# Editing a three-way grip on a Bacillaceae domain, one step at a time

The target is a DUF4367 domain-containing protein from Bacillaceae, and the binder is a 65-residue minibinder made of helices.

Target sequence: MYNPSYVLDDHYSIMYTSAHQANLIYDEEGEHLSGKKITQAKIVRVNLDENYIIMEREKLDSDGKPNGELDYFIEDKNQRALVGASLSQSEFNELLAELNIELELLKVTEFEEID

Starting binder sequence: QNFEIDMTEENMKRYLDALGVKGDVEKARRALVRMVYSLTPFEKKDFVKNPEDYKEWFDILMAHQ

Folding the sequences together gives this model.
Amino acid sequence: MYNPSYVLDDHYSIMYTSAHQANLIYDEEGEHLSGKKITQAKIVRVNLDENYIIMEREKLDSDGKPNGELDYFIEDKNQRALVGASLSQSEFNELLAELNIELELLKVTEFEEID
Amino acid sequence: QNFEIDMTEENMKRYLDALGVKGDVEKARRALVRMVYSLTPFEKKDFVKNPEDYKEWFDILMAHQ
């Protein structure tokens, strides 16, 4: 049984390993069946262009339950590094403007799933 | 350490109702079983108390059939 995964591009996906464990994954091989976790759970919205992946995360408490608190991440695909991590909404908006990113966040489930 | 959810017919009906399913839809029952087996130990304990909180995951698994 494969974990539900939603493909972003050739090497990046959002993978669910349980109800609340949804993470950005980088897969060197591009098979989207495994790979390196880039972010902490729970990624709830995402979008990307040629250079960046932008993400909204709902934080988990110590028991792994979503606590309703949101923060934001930006992955630079060229550096394969987070240039924004755990940003507030205002910090996220400022960084989007600085990087000239004009993307709307979409639900993870709007992306193509792997069967 | 190995907490397990009691999946009696009565409990399955209760969980499906909490997840917004009306009646005994066979597809929904399969998704519920798969969901229960996919939960971490903490999620299992939380699910028993708050099954409605797992509707998003349930819907993902329903679509993944």

The site is built mostly from strands and loops of the target. One part is the stretch from Y16 to Q21, which offers backbone and small polar side chains. Another is a greasier patch where P4, Y6, Y16 and T109 come together, with E113 and I114 at its edge. The third is charged, with K42 and K65.

The starting binder met this surface mainly with helices 3 and 4. On helix 3, E43 hydrogen-bonded to the target's S18 and to the backbone of A19 and H20, while D46 paired with K65. On helix 4, W57 and I60 covered the greasy patch, E56 formed a salt bridge with K42, and H64 reached P4 and E113. From helix 2, R34 lay against M1.

No binding was measured here: structures and outcomes alike are computed, and each verdict reflects how a structure prediction model judged the interface. Each step was compared with the baseline, the best design so far.

## Step 1: E43Y

The edit E43Y made predicted binding far weaker, so the starting design remained the baseline. In the baseline, the binder's E43 hydrogen-bonded to the target's S18 and to the backbone of A19 and H20, and also lay against A19 and H20. With Y43 the model reached no trustworthy placement, so no replacement contacts can be read. A likely reason is that tyrosine is bulkier and lacks glutamate's negative charge.

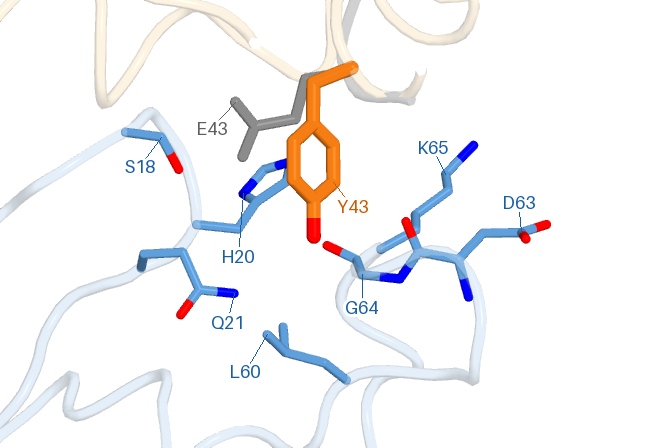
E43Y, laid onto the earlier design's pose, with the old side chain gray, the new one orange and target residues including S18, H20 and K65 blue. In every panel, a dashed line is a polar contact in that particular model; the text goes by what most predictions agree on, which may be fewer bonds.

## Step 2: E43N + I60Y

Together, E43N and I60Y gave far lower predicted affinity, and the baseline was kept. The first edit replaced the same helix 3 glutamate with a shorter, uncharged amide. The second put a larger, more polar ring in place of I60, which had rested on the target's P4, Y16 and T109. Neither new side chain was placed with confidence. Because the edits came together, the loss cannot be assigned to either one.

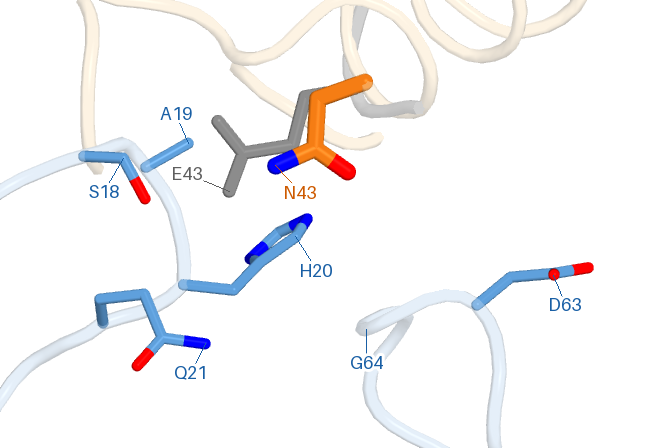
E43N, laid onto the earlier design's pose, beside target residues S18, A19, H20, Q21, D63 and G64.

## Step 3: W57M

With W57M, predicted binding was stronger, and the edited design became the new baseline. The binder's W57, on helix 4, had covered P4, Y16, S18 and A19 of the target. M57 still touched P4, Y16 and A19 but no longer S18, and nearby H64 lost its contact with P4. On paper that is a smaller interface, so the contacts do not explain the gain.

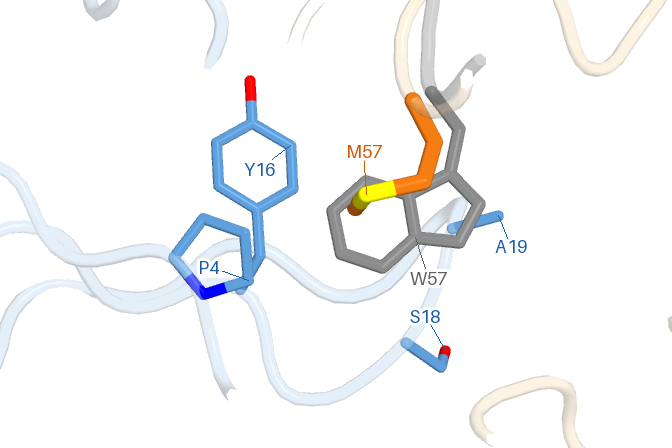
W57M on helix 4 of the binder, facing target residues P4, Y16, S18 and A19.

## Step 4: F3E + E43D

F3E and E43D, made together, left predicted binding far weaker, and the baseline carried on unchanged. F3 sat in a loop of the binder with no lasting contact to the target. E43D kept the negative charge at position 43 but shortened the side chain, and the model could not place either new residue confidently. The shorter reach of aspartate may have mattered, though F3E could also have contributed.

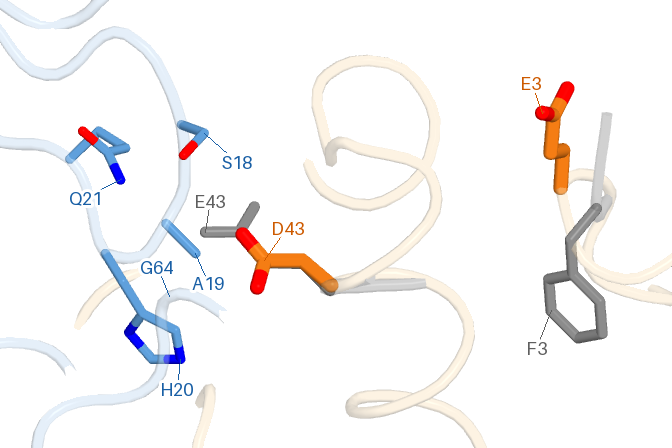
E43D and F3E, laid onto the earlier design's pose, with target residues S18, A19, H20, Q21 and G64.

## Step 5: P41Q + M57Y

The pair P41Q and M57Y raised predicted affinity, and both edits were carried forward. Q41, like P41 before it, made no lasting contact with the target. Y57 lay against Y16, S18 and A19, regaining S18 but giving up the direct contact with P4.

The surroundings shifted too. The binder's R34 gained a hydrogen bond to the backbone of Y2, and H64 returned to P4 and bonded to the backbone of I114. In exchange, H64 lost its hydrogen bond to E113, and D53 lost its salt bridge with K65. An aromatic ring beside Y16 is a plausible help, but the two edits were not separated.

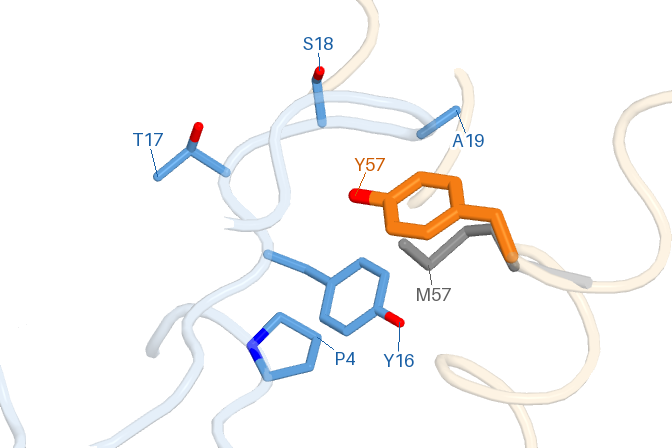
M57Y on the binder, with target residues P4, Y16, T17, S18 and A19.

## Step 6: V25S + F42G

V25S and F42G together brought another rise in predicted affinity, and the double edit became the baseline. V25 lay in a binder loop away from any lasting target contact, and S25 stayed that way. F42, at the start of helix 3, had rested against the target's D63, whereas G42 made only slight contact there. Elsewhere, H64 recovered its hydrogen bond to E113.

One possible reading is that a greasy ring next to a charged aspartate was worth little. Still, the improvement belongs to the pair, not to F42G alone.

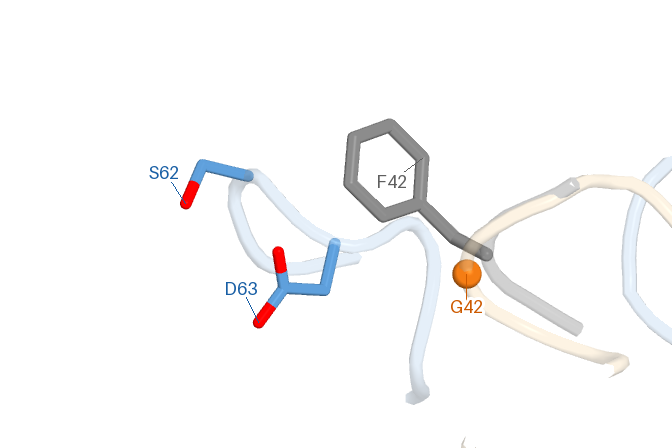
F42G at the start of binder helix 3, near target residues S62 and D63.

## Step 7: I60F

The single edit I60F made predicted binding far weaker, so the baseline stood. By this point the binder's I60 was touching P4, Y6, Y16 and T109. F60 kept the first three, added S5 and E113, and lost T109, while neighboring H64 lost P4. More contacts did not mean a better prediction here. The larger, flat ring probably suited this pocket less well than the compact isoleucine.

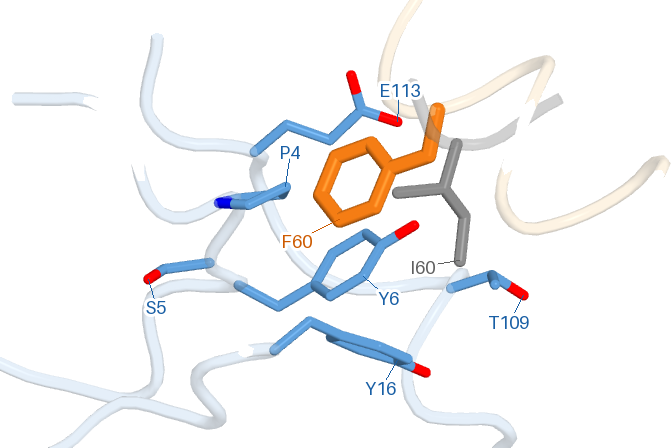
I60F on binder helix 4, among target residues P4, S5, Y6, Y16, T109 and E113.

## Step 8: E43S + H64M

E43S and H64M, tested as a pair, gave far lower predicted affinity, and neither was kept. Serine is short and uncharged, so it could not repeat what E43 did at S18, A19 and H20. H64 had been touching P4 and E113, with hydrogen bonds to E113 and to the backbone of I114; methionine's side chain cannot supply the same polar contacts. The model placed neither new residue confidently, and the pair leaves their shares unresolved.

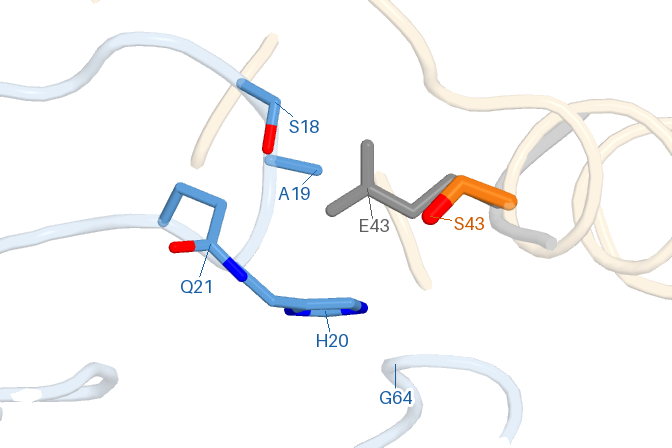
E43S, laid onto the earlier design's pose, with target residues S18, A19, H20, Q21 and G64.

## Step 9: R34K

R34K left predicted binding about where it was, and the baseline was retained. R34, on helix 2, lay against the target's M1 and hydrogen-bonded to the backbone of Y2. K34 kept the M1 contact but lost that bond, while H64 gained a contact with Y2. Since lysine is also long and positively charged, it may simply be a close enough stand-in.

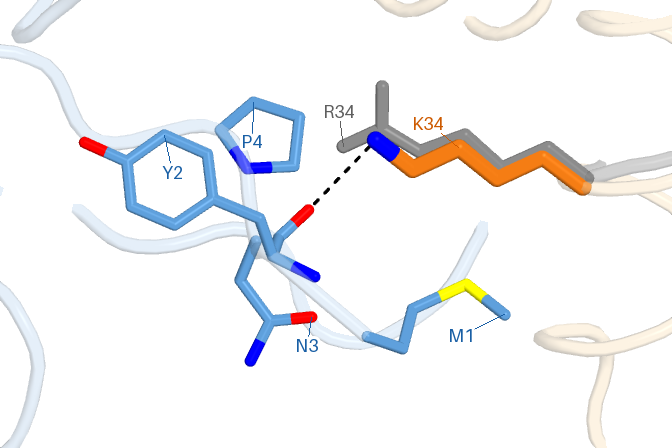
R34K on binder helix 2, near target residues M1, Y2, N3 and P4.

## Step 10: H64S

For H64S, predicted affinity was essentially unchanged, so the baseline was not replaced. The baseline's H64 had contacts with P4 and E113 and hydrogen bonds to E113 and the backbone of I114. S64 kept only slight contact with P4 and E113. Losing so much at so little predicted cost suggests that this end of helix 4 contributed less than its list of contacts implied.

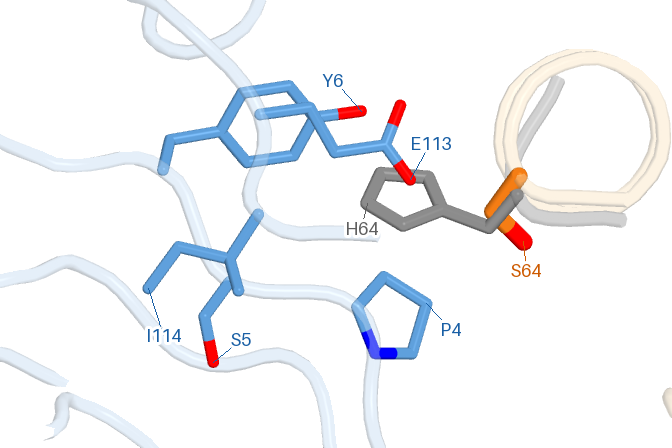
H64S near the end of binder helix 4, with target residues P4, S5, Y6, E113 and I114.

## Step 11: E43Q

With E43Q, predicted binding was far weaker, and the baseline held. This is an informative swap, because glutamine is nearly the same size and shape as glutamate but carries no charge. Even so, the model found no reliable placement for the variant, and the bonds to S18, A19 and H20 could not be confirmed. The negative charge itself therefore seems to matter at position 43.

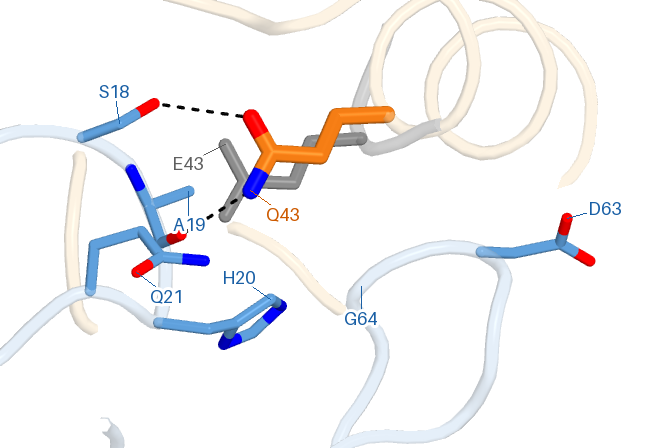
E43Q on binder helix 3, with target residues S18, A19, H20, Q21, D63 and G64.

## Step 12: E43R

E43R also made predicted affinity far lower, leaving the baseline in place. This edit kept a long side chain but turned its charge from negative to positive. The placement was again unreliable, so no contacts of R43 can be described. The result fits the inference from E43Q: length alone does not replace glutamate's charge.

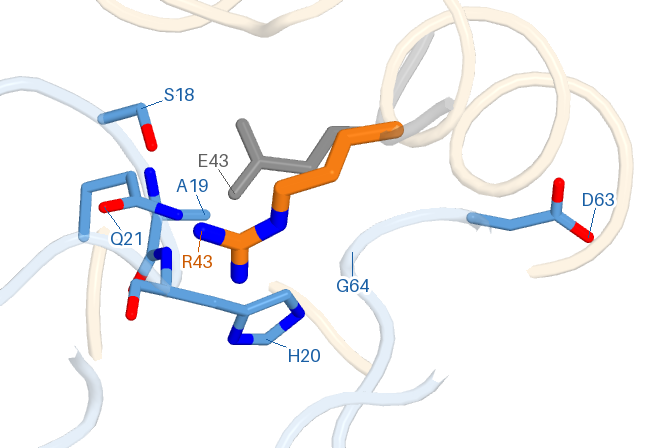
E43R, laid onto the earlier design's pose, with target residues S18, A19, H20, Q21, D63 and G64.

## Step 13: A63G

A63G made almost no difference to predicted binding, and the baseline stayed. The binder's A63 made only slight contact with the target's E113, and G63 did the same. I60 lost its contact with Y6. Removing one small methyl group from the edge of the interface was probably too minor a change to register.

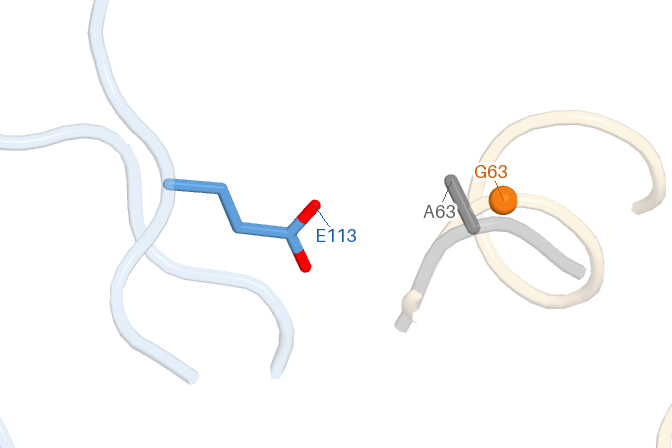
A63G on binder helix 4, next to target residue E113.

## Step 14: S38A

The edit S38A led to far weaker predicted binding, and it was not adopted. S38, on helix 2, made only slight contact with the target's T17 and S18, yet with A38 the model lost its confident placement of the complex. Alanine is close to serine in size but lacks the hydroxyl, so that polar group may matter. Such slight contacts do not explain a loss this large.

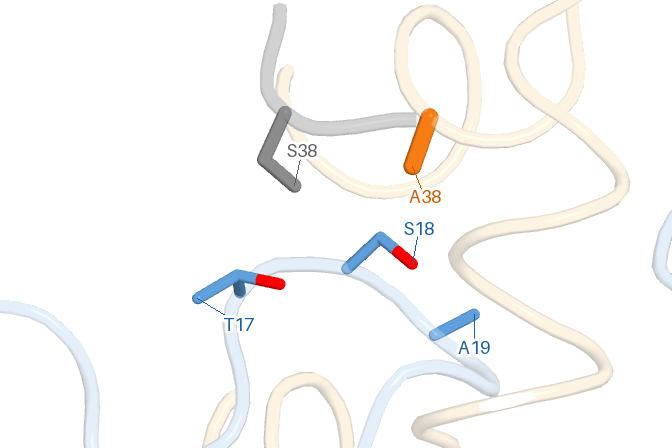
S38A, laid onto the earlier design's pose, with target residues T17, S18 and A19.

## Step 15: T40Y

T40Y gave far lower predicted affinity, so the baseline was unchanged. T40, in the loop before helix 3, had made slight contact with S18 and Q21. Y40 lay firmly against both and added a hydrogen bond to T17. Meanwhile E43 lost its contact and its backbone hydrogen bond at A19, and H64 lost its bond to E113. Tyrosine's bulk probably disturbed the neighboring E43 grip, costing more than the new contacts returned.

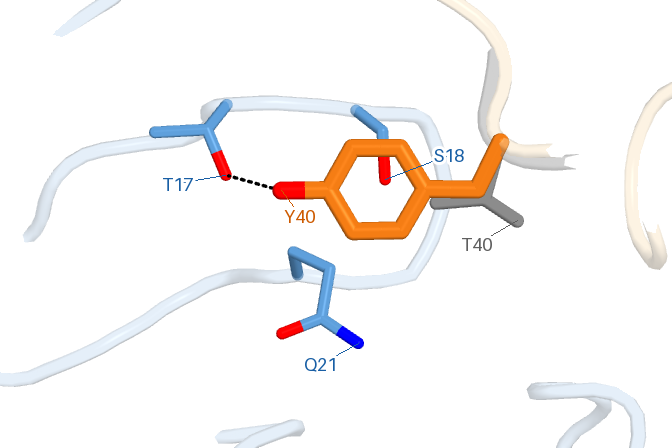
T40Y in the binder loop before helix 3, with target residues T17, S18 and Q21.

## Step 16: S38V

S38V made predicted binding far weaker, and the baseline remained. This time the model did show contacts: the backbone of V38 hydrogen-bonded to the target's S18, but E43 lost its hydrogen bond to the backbone of A19. Valine, like alanine, has no hydroxyl, so both edits at this position are consistent with a need for a small polar side chain.

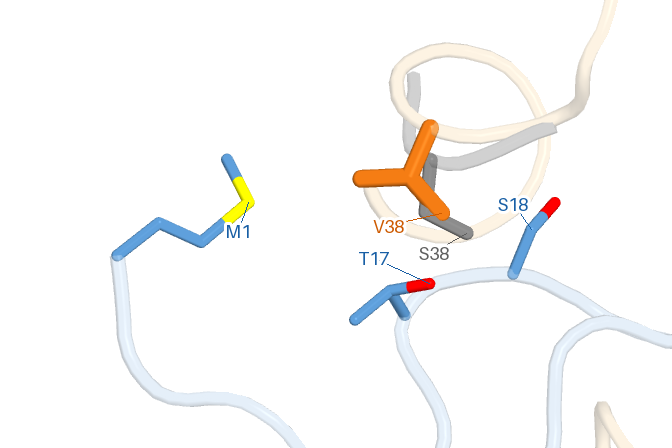
S38V on binder helix 2, with target residues M1, T17 and S18.

## Step 17: E56Y

With E56Y, predicted affinity was lower, though the drop was less severe than in many other steps, and the baseline was kept. E56, on helix 4, had formed a salt bridge with the target's K42. Y56 gave that up for a hydrogen bond to Y16 and contact with Y16 and T109, while I60 lost Y6. The lost pairing of opposite charges is a reasonable explanation.

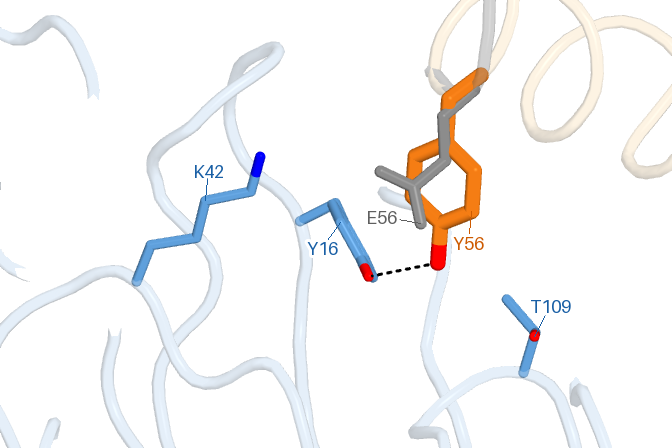
E56Y on binder helix 4, with target residues Y16, K42 and T109.

## Step 18: I60F + A63H

I60F and A63H together made predicted binding far weaker, and neither edit was carried forward. F60 touched P4, Y6 and E113 but lost Y16 and T109. H63 gained a hydrogen bond to E113, while H64 lost its contact with P4. The new bond did not rescue the design. I60F had already been costly alone, so it may account for much of the loss, but the part played by A63H is unknown.

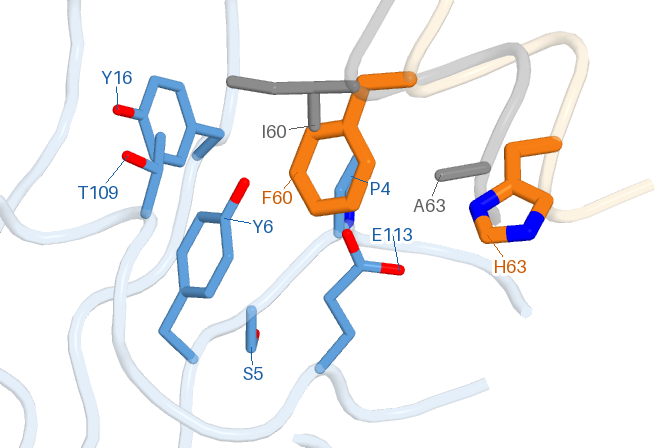
I60F and A63H on binder helix 4, with target residues P4, S5, Y6, Y16, T109 and E113.

## The final design

The overall best was the baseline set in step 6. It differs from the start by V25S, P41Q, F42G and W57Y, the last reached by way of methionine. Its predicted affinity was far higher than that of the starting design, and the model placed its interface confidently.

Final binder sequence: QNFEIDMTEENMKRYLDALGVKGDSEKARRALVRMVYSLTQGEKKDFVKNPEDYKEYFDILMAHQ

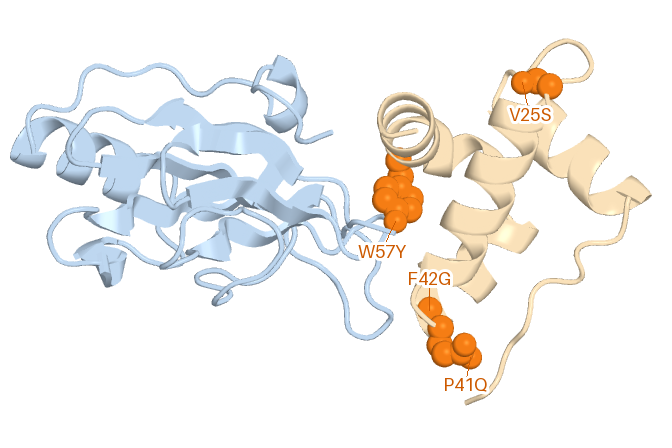
The whole final complex, with the target pale blue, the binder pale orange and the side chains that differ from the start shown as orange spheres.

## What this target wants from a binder

The predictions most clearly favor glutamate at binder position 43, facing S18, A19 and H20. Uncharged Q and Y and positively charged R were each far worse alone. N, S and D also fell far behind, but always with a second edit, so the need for glutamate's full length is less certain than the need for its charge.

Next to it, the predictions favor keeping serine at 38, since both A and V were far worse, and avoiding a bulky tyrosine at 40.

On helix 4, a compact, branched, greasy side chain is favored at 60, against P4, Y6, Y16 and T109. Phenylalanine was far worse alone and again alongside A63H. At 56, a negative charge opposite K42 is preferred to tyrosine. At 57, methionine improved on tryptophan, and tyrosine, arriving with P41Q, improved on methionine. That supports tyrosine there without proving that the ring was the cause.

Other positions look more forgiving. Lysine can stand in for arginine at 34, glycine for alanine at 63, and serine for histidine at 64, each with little predicted change. Glycine at 42 came with a gain, but only together with V25S.

The broader lesson is to avoid judging an edit by its number of contacts. T40Y and I60F both gained contacts and were predicted to bind far more weakly, while W57M lost some and was predicted to bind better. For this target, the predictions favor protecting the E43 grip and the I60 pocket before adding anything new at the edges.